Substitutions in a nanobody against an aminopeptidase

Aminopeptidase target: MRKDKKQIIGEEISDESIKLFLGVEPADDTPPSLHKLIKAYRGLRIDDFERFLTFFREAGYDLDARDAKGNDFVALVADQRQAAPYIEALQAAKGA

Starting nanobody, numbered sequentially along the chain: EVQLVESGGGLVQPGGSLRLSCAASGFELEDEYTYWVRQAPGKGLEWVSEIIPLSGITKYADSVEGRFTISRDNAKNTLYLQMNSLRPEDTAVYYCAKDRDGPGYVDVDDLSRGQGTLVTVSS

Folding the sequences together gives this model.
Amino acid sequence: MRKDKKQIIGEEISDESIKLFLGVEPADDTPPSLHKLIKAYRGLRIDDFERFLTFFREAGYDLDARDAKGNDFVALVADQRQAAPYIEALQAAKGA
Amino acid sequence: EVQLVESGGGLVQPGGSLRLSCAASGFELEDEYTYWVRQAPGKGLEWVSEIIPLSGITKYADSVEGRFTISRDNAKNTLYLQMNSLRPEDTAVYYCAKDRDGPGYVDVDDLSRGQGTLVTVSS
């Protein structure tokens, strides 16, 4: 990664590329909504993730989905250094 | 457990070609940003190329644009770097890599990398 990667404003990607994350499906018992949130978190820069959440809500997916252990998105990513803006984005999407 | 294993390095003459491979396990290549980075003798790590999750859009450092091609085979969970028109300044240990601590990297030194594969371009 470039030394200046931490300065990146992620390169804008198309709405179509972002919406691909709505189509991902779990191979296990993970609820589809939670799976999509986790994959989008891993695969999208924060600005694109915010756009993803708009599409996610419009499609009727569950922002509060939990796995079998009771963990929601926040619980699953909370210990990761980069997660705070994504958690804030999720919370804002719930309040909208 | 995340593992990345590079192979395909070697000695090649200027103008030659090599194809590097990276076998990944513990995660799906399609779902994450993945990269090739390199370290020339006596220098720091240099970002070379990346491939974006799902869509597969590719990006390249200016020094390799038009000569190198990153690709992935999702069925084999393997990342590739096709290197053409090689130059002596491409001599380096090449690593495939992924973000270690959430999306959007911090520093090339913070990436999860394999052990590397040496490419030497010399006449």

All structures and binding outcomes here are computed rather than measured, so they may be mistaken.

1. Q: In the starting binder, CDR2 Lys59 forms a salt bridge with target Glu11, and CDR3 Val106 grazes target Gln82. What follows from Lys59 to His with Val106 to Tyr?
A: Predicted affinity holds about level, so the starting design remains the current lead. In a shifted pose, His59 hydrogen-bonds to Glu11 and Tyr106 packs against Gln82, perhaps offsetting the lost salt bridge.

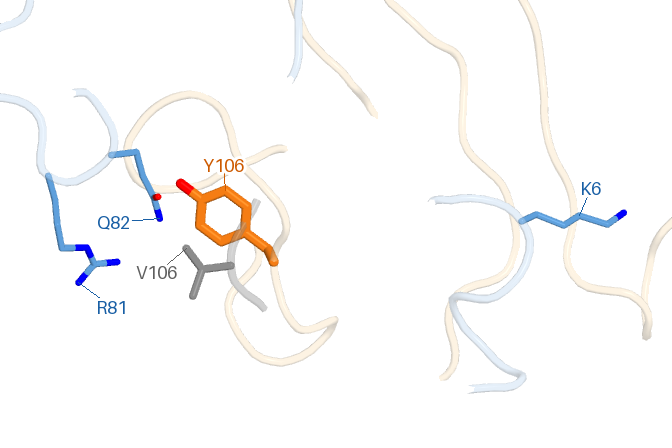
Val106 to Tyr, with the old side chain gray, the new one orange, and target Lys6, Arg81 and Gln82 blue. Throughout, dashed lines are the polar contacts of just the one model drawn; the text follows the consensus of the predictions, so the two can differ.

2. Q: CDR3 Gly104 only brushes target Arg45 and Gln82. What does Gly104 to Tyr do?
A: The modelled interface is essentially unchanged in quality, and the variant is set aside. The ring merely skims Arg45, apparently finding little to pack against.

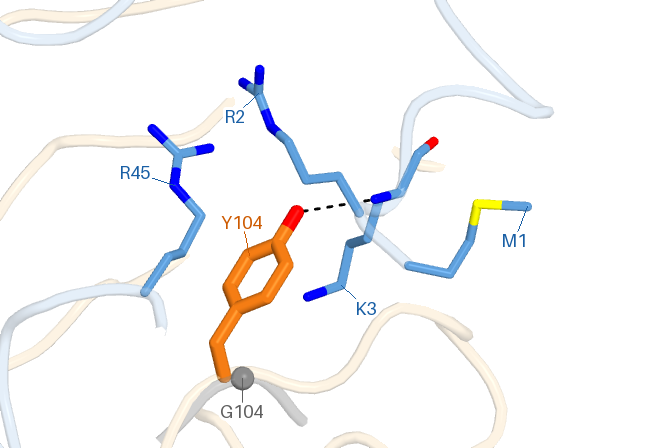
Gly104 to Tyr, with target Met1, Arg2, Lys3 and Arg45.

3. Q: CDR3 Val108 lightly touches target Met1. How does Val108 to Ile fare?
A: Predicted affinity hardly moves, and valine stays. Ile108 has no lasting target contact. Elsewhere, binder Trp47 meets target Ile9 and the binder's Gly104 backbone hydrogen-bonds to target Tyr86, without evident benefit.

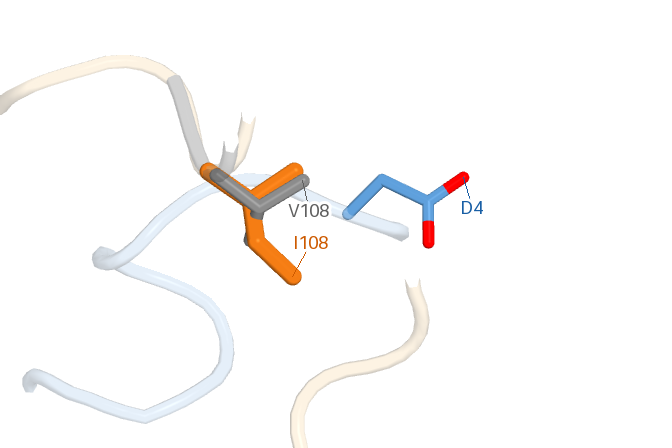
Val108 to Ile near target Asp4, with the old binder laid onto the new pose.

4. Q: CDR1 Tyr33 rests on target Gly43 and Arg45, while CDR2 Glu50 grazes target Met1 and Arg45. What about Tyr33 to Leu with Glu50 to Gln?
A: The modelled interaction is about as strong as before, and neither substitution is kept. The binder shifts, and Leu33 loses most of the ring's packing. Gln50 may compensate by contacting target Gly10 and hydrogen-bonding to the target's Glu11 backbone.

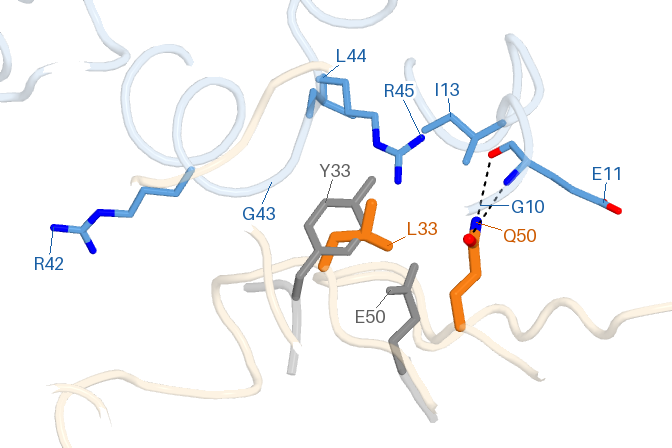
Tyr33 to Leu and Glu50 to Gln, with target Gly10, Glu11, Gly43 and Arg45.

5. Q: Binder Lys59 pairs with target Glu11, and binder Gly104 brushes target Arg45 and Gln82. What happens with Lys59 to Val plus Gly104 to Tyr?
A: The modelled interface improves, making this variant the current lead. Val59 gives up the salt bridge, while Tyr104 settles against target Ile46, Gln82, Pro85 and Tyr86, its backbone hydrogen-bonding to Tyr86. This largely nonpolar patch suits a ring. Since Tyr104 alone makes little difference, the change at 59 may help it get there.

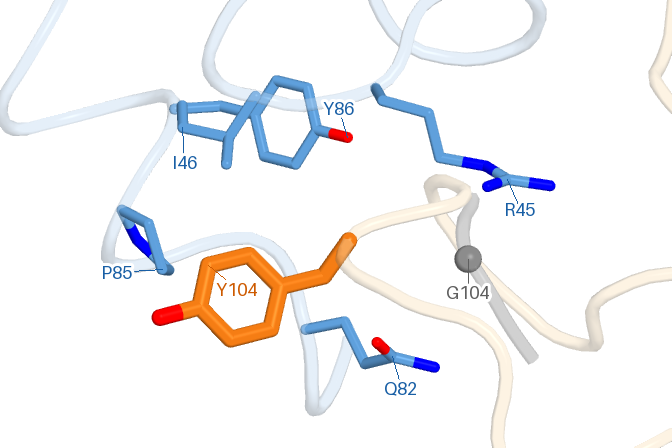
Gly104 to Tyr, with target Ile46, Gln82, Pro85 and Tyr86.

6. Q: CDR2 Ser55 just reaches Ser17 and Leu20 on a target helix. What is the effect of Ser55 to Tyr?
A: Predicted affinity falls sharply, so serine stays. No reliable pose emerges to explain why, though the ring may be too bulky beside the helix.

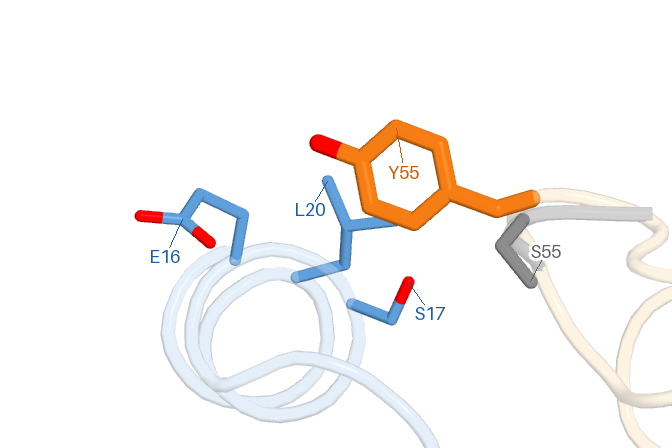
Ser55 to Tyr, laid onto the earlier design's pose, with target Glu16, Ser17 and Leu20.

7. Q: CDR1 Asp31 packs against target Lys39 and forms a salt bridge with it. What does Asp31 to Phe bring?
A: The modelled interaction gets stronger, and Phe31 joins the current lead. It lies against target Val24 and Lys39, while binder Glu28 takes over the salt bridge. The binder thus seems to gain nonpolar contact without sacrificing charge pairing.

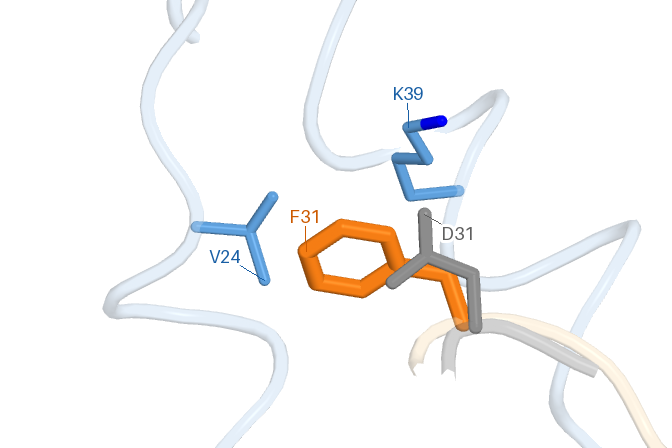
Asp31 to Phe, with target Val24 and Lys39.

8. Q: CDR1 Glu32 forms a salt bridge with target Arg42, and binder Ser55 grazes target Ser17 and Leu20. How does Glu32 to Tyr fare alongside Ser55 to Tyr?
A: The modelled interface deteriorates severely, and both are dropped. The binder cannot be placed with confidence. Tyr55 does this alone, so the variant says little about Tyr32.

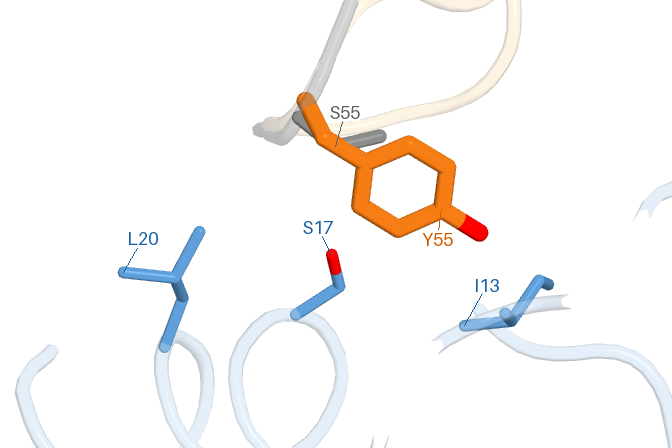
Ser55 to Tyr, with target Ile13, Ser17 and Leu20.

9. Q: Binder Glu32 both packs and pairs with target Arg42. What does Glu32 to Tyr do by itself?
A: Predicted affinity falls, and glutamate is retained. Tyr32 still lies against Arg42, but a neutral ring cannot form the salt bridge, which is the likely cost. Binder Tyr105 also loses its packing against target Gln82.

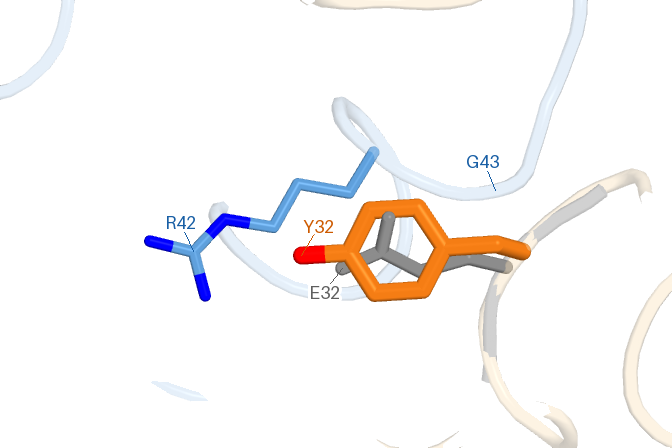
Glu32 to Tyr, with target Arg42 and Gly43.

10. Q: CDR2 Ile57 skims target Ser17. CDR3 Asp101 contacts target Gln80 and Gln82 and hydrogen-bonds to target Arg42 and the Arg81 backbone. What comes of Ile57 to Ser with Asp101 to Tyr?
A: Little changes in predicted affinity, so the current lead stands. Ser57 meets target Glu11. Tyr101 keeps its backbone bond to Arg42 and packs against Gln80 and Arg81, possibly making up for the lost bond to Arg81.

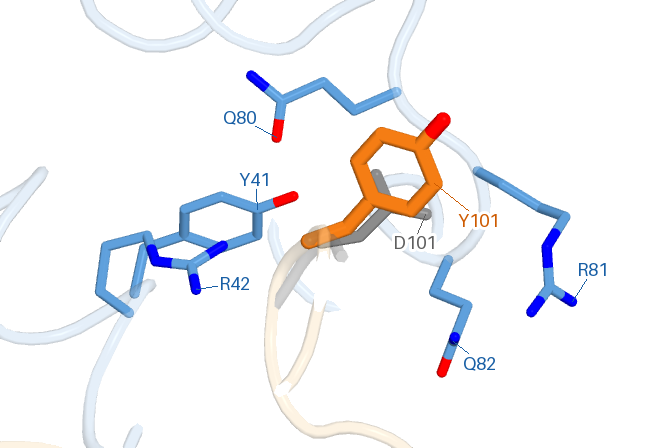
Asp101 to Tyr, with target Arg42, Gln80, Arg81 and Gln82.

11. Q: Binder Phe31 covers target Val24 and Lys39, and CDR2 Leu54 sits on target Leu20 and Phe21. What about Phe31 to Asp with Leu54 to Val?
A: The modelled interaction gets much weaker, and the variant is discarded. It has no dependable pose. Asp31 undoes an earlier gain and the shorter valine may reach the helix poorly, but their shares cannot be separated.

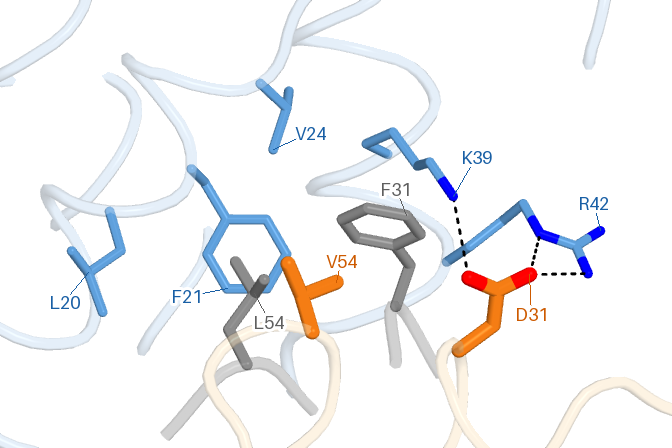
Phe31 to Asp and Leu54 to Val, with target Leu20, Phe21, Val24 and Lys39.

12. Q: CDR3 Pro103 nestles against target loop residues Arg42, Leu44 and Arg45, its backbone hydrogen-bonding to Arg45. What does Pro103 to Asn do?
A: The modelled interface deteriorates, so proline stays. Asn103 hydrogen-bonds to the target backbone at Arg42 and Gly43, but the pose shifts and binder Asp101 and Gly102 lose bonds to target Arg81 and Tyr41. Proline's rigidity probably holds these neighbours in place.

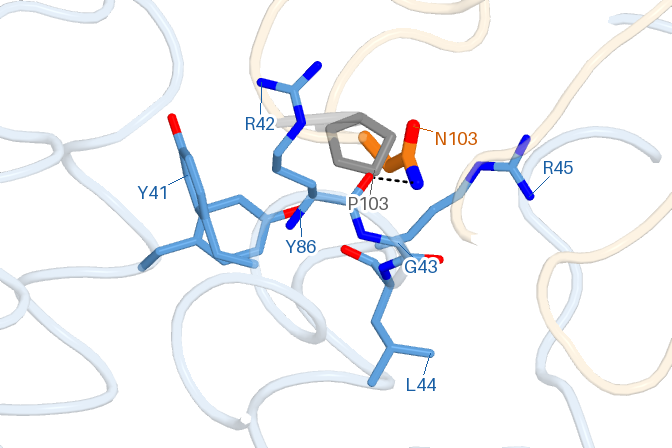
Pro103 to Asn, with target Arg42, Gly43, Leu44 and Arg45.

13. Q: Binder Tyr33 lies across target Gly43 and Arg45. How does Tyr33 to Gln compare?
A: Predicted affinity falls, leaving the current lead in place. Gln33 only grazes target Arg42 and Gly43, and the shifted binder loses Pro53's packing against target Phe21. A flexible amide seems a poor replacement for a broad ring.

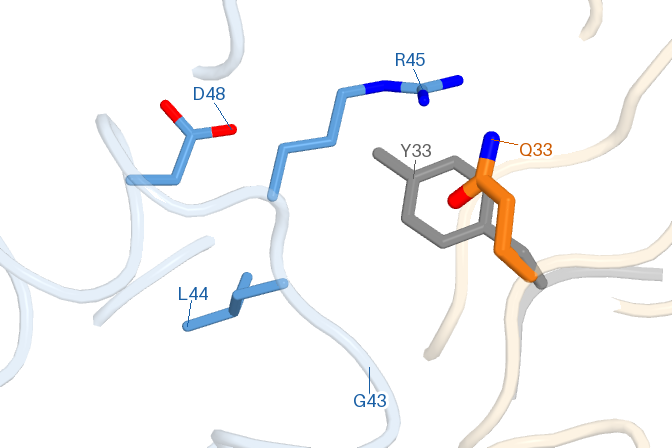
Tyr33 to Gln, with target Gly43, Leu44, Arg45 and Asp48.

14. Q: Binder Val59 has no persistent target contact, while binder Pro103 fits against the target's Arg42 to Arg45 loop. What follows from Val59 to Ile with Pro103 to Leu?
A: The modelled interaction gets far weaker, and neither is adopted. Both new residues make only glancing contacts in an altered pose, and binder Asp101 and Gly102 again lose hydrogen bonds. The resemblance to variant 12 suggests proline's loss matters, though Ile59 may contribute.

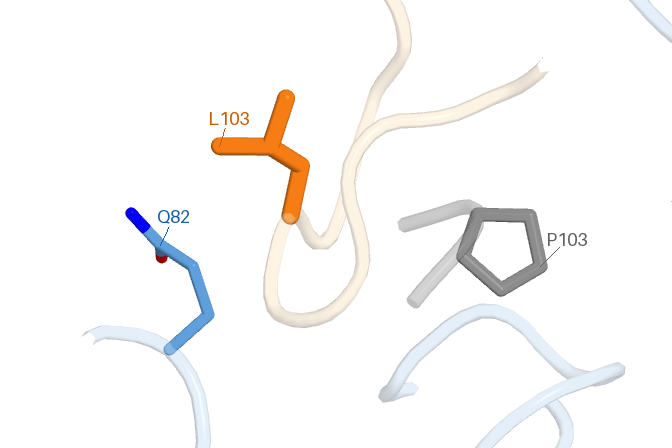
Pro103 to Leu near target Gln82, with the old binder laid onto the new pose.

15. Q: Binder Leu54 contacts target Leu20 and Phe21, and the backbone of CDR3 Asp99 hydrogen-bonds to target Arg42. What happens with Leu54 to Phe and Asp99 to Gly?
A: The modelled interface deteriorates, and the pair is dropped. Both positions keep those contacts, but the binder moves, breaking salt bridges from its Glu28 and Glu50 to target Lys39 and Arg45. Either the larger ring or a more flexible CDR3 could be responsible.

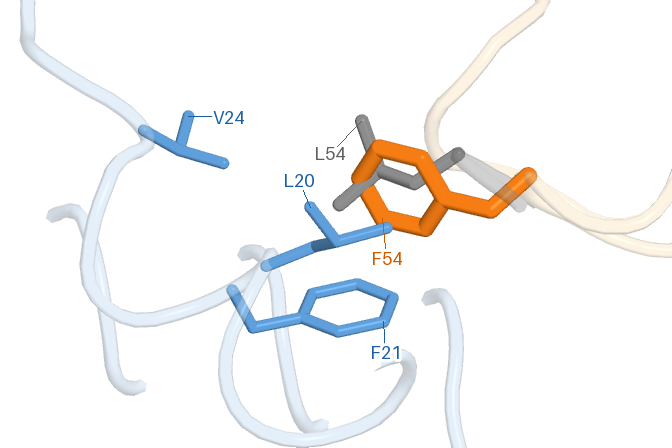
Leu54 to Phe, with target Leu20, Phe21 and Val24.

16. Q: Binder Ile57 brushes target Ser17, and CDR3 Asp110 forms a salt bridge with target Arg81. What comes of Ile57 to Ser with Asp110 to Trp?
A: Predicted affinity rises, and both enter the current lead. Trp110 packs against Arg81, while Ser57 scarcely reaches target Glu11. A shift brings binder Phe31, Pro53 and Leu54 against target Phe21, Ile13 and Ser17, respectively, as Pro53 leaves target Phe21 and Gly43. Tryptophan may suit arginine's flat, charged group, but neither substitution is tested alone.

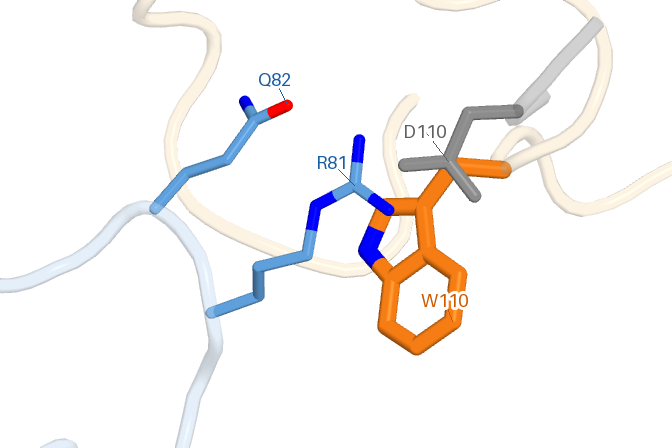
Asp110 to Trp, with target Arg81 and Gln82.

17. Q: Binder Tyr33 still rests on target Gly43 and Arg45. What is the effect of Tyr33 to Met?
A: Predicted affinity falls steeply, so tyrosine stays. Met33 touches the loop only lightly, and the contacts just gained by binder Phe31, Pro53 and Leu54 disappear. The ring may help support that neighbouring packing.

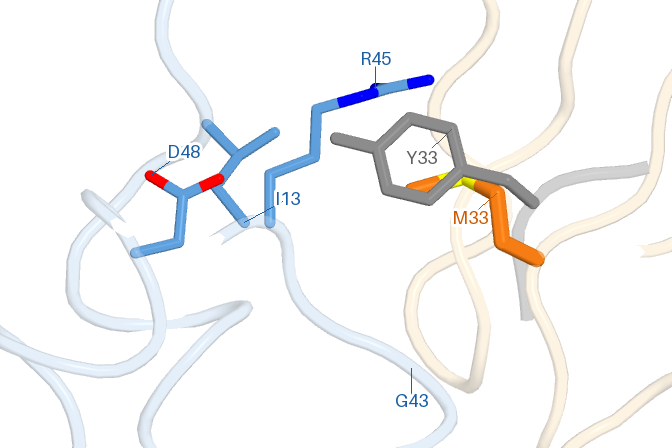
Tyr33 to Met, with target Ile13, Gly43, Arg45 and Asp48.

18. Q: Binder Tyr33 meets target Gly43 and Arg45 with a hydroxyl-bearing ring. What does Tyr33 to Phe, which removes only the hydroxyl, do?
A: The modelled interaction gets weaker, and the substitution is not kept. Phe33 packs against target Gly43, Leu44 and Arg45, yet the pose shifts and the same neighbouring contacts vanish. The hydroxyl appears to matter, though the contacts do not show how.

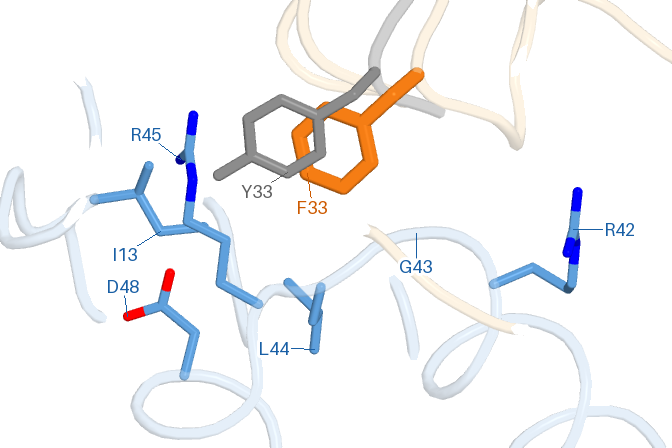
Tyr33 to Phe, with target Gly43, Leu44, Arg45 and Asp48.

19. Q: Binder Asp101 hydrogen-bonds to the target backbone at Arg81 and Gln82, and binder Pro103 contacts target Arg42, Leu44 and Arg45. How does Asp101 to Arg fare with Pro103 to Thr?
A: The modelled interface deteriorates greatly, and the current lead stands. In a changed pose, Arg101 merely grazes Arg81, and Thr103 skims target Arg45 and Ile46. Charge repulsion and a looser loop are both plausible causes.

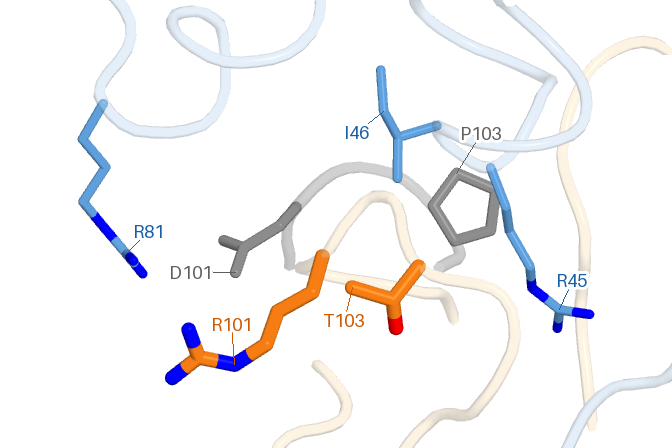
Asp101 to Arg and Pro103 to Thr near target Arg45, Ile46 and Arg81, with the old binder laid onto the new pose.

The best design overall is variant 16, whose modelled interface is far better than the starting one. It carries Asp31 to Phe, Ile57 to Ser, Lys59 to Val, Gly104 to Tyr and Asp110 to Trp.

Final nanobody: EVQLVESGGGLVQPGGSLRLSCAASGFELEFEYTYWVRQAPGKGLEWVSEIIPLSGSTVYADSVEGRFTISRDNAKNTLYLQMNSLRPEDTAVYYCAKDRDGPYYVDVDWLSRGQGTLVTVSS

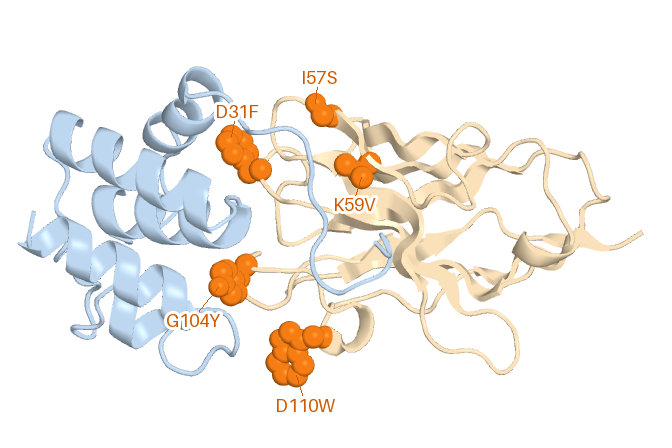
The whole final complex, with the target pale blue, the binder pale orange and side chains that differ from the start as orange spheres.

The predictions favor a binder that holds the target's Arg42 to Arg45 loop with tyrosine at 33 and rigid proline at 103. They also favor acidic partners for the target's basic residues: binder Glu28 pairs with target Lys39 and binder Glu50 with target Arg45, and glutamate is preferred to tyrosine at 32. Binder Asp101 hydrogen-bonds to the target backbone at Arg81 and Gln82, although tyrosine is tolerated there alongside Ser57.

Around this core, the predictions favor nonpolar and aromatic packing. Binder Phe31 and Leu54 cover the target's Leu20, Phe21 and Val24 patch. Binder Tyr104, introduced with Val59, lies against target Ile46, Pro85 and Tyr86, and binder Trp110, introduced with Ser57, lies against target Arg81.

The predictions disfavor a bulky ring at binder position 55, replacing Pro103, and Gln, Met or even Phe at 33, where Leu breaks even in its one pairing with Gln50. Changes to Leu54, glycine at 99 and arginine at 101 also warrant caution, though each is seen only together with another substitution.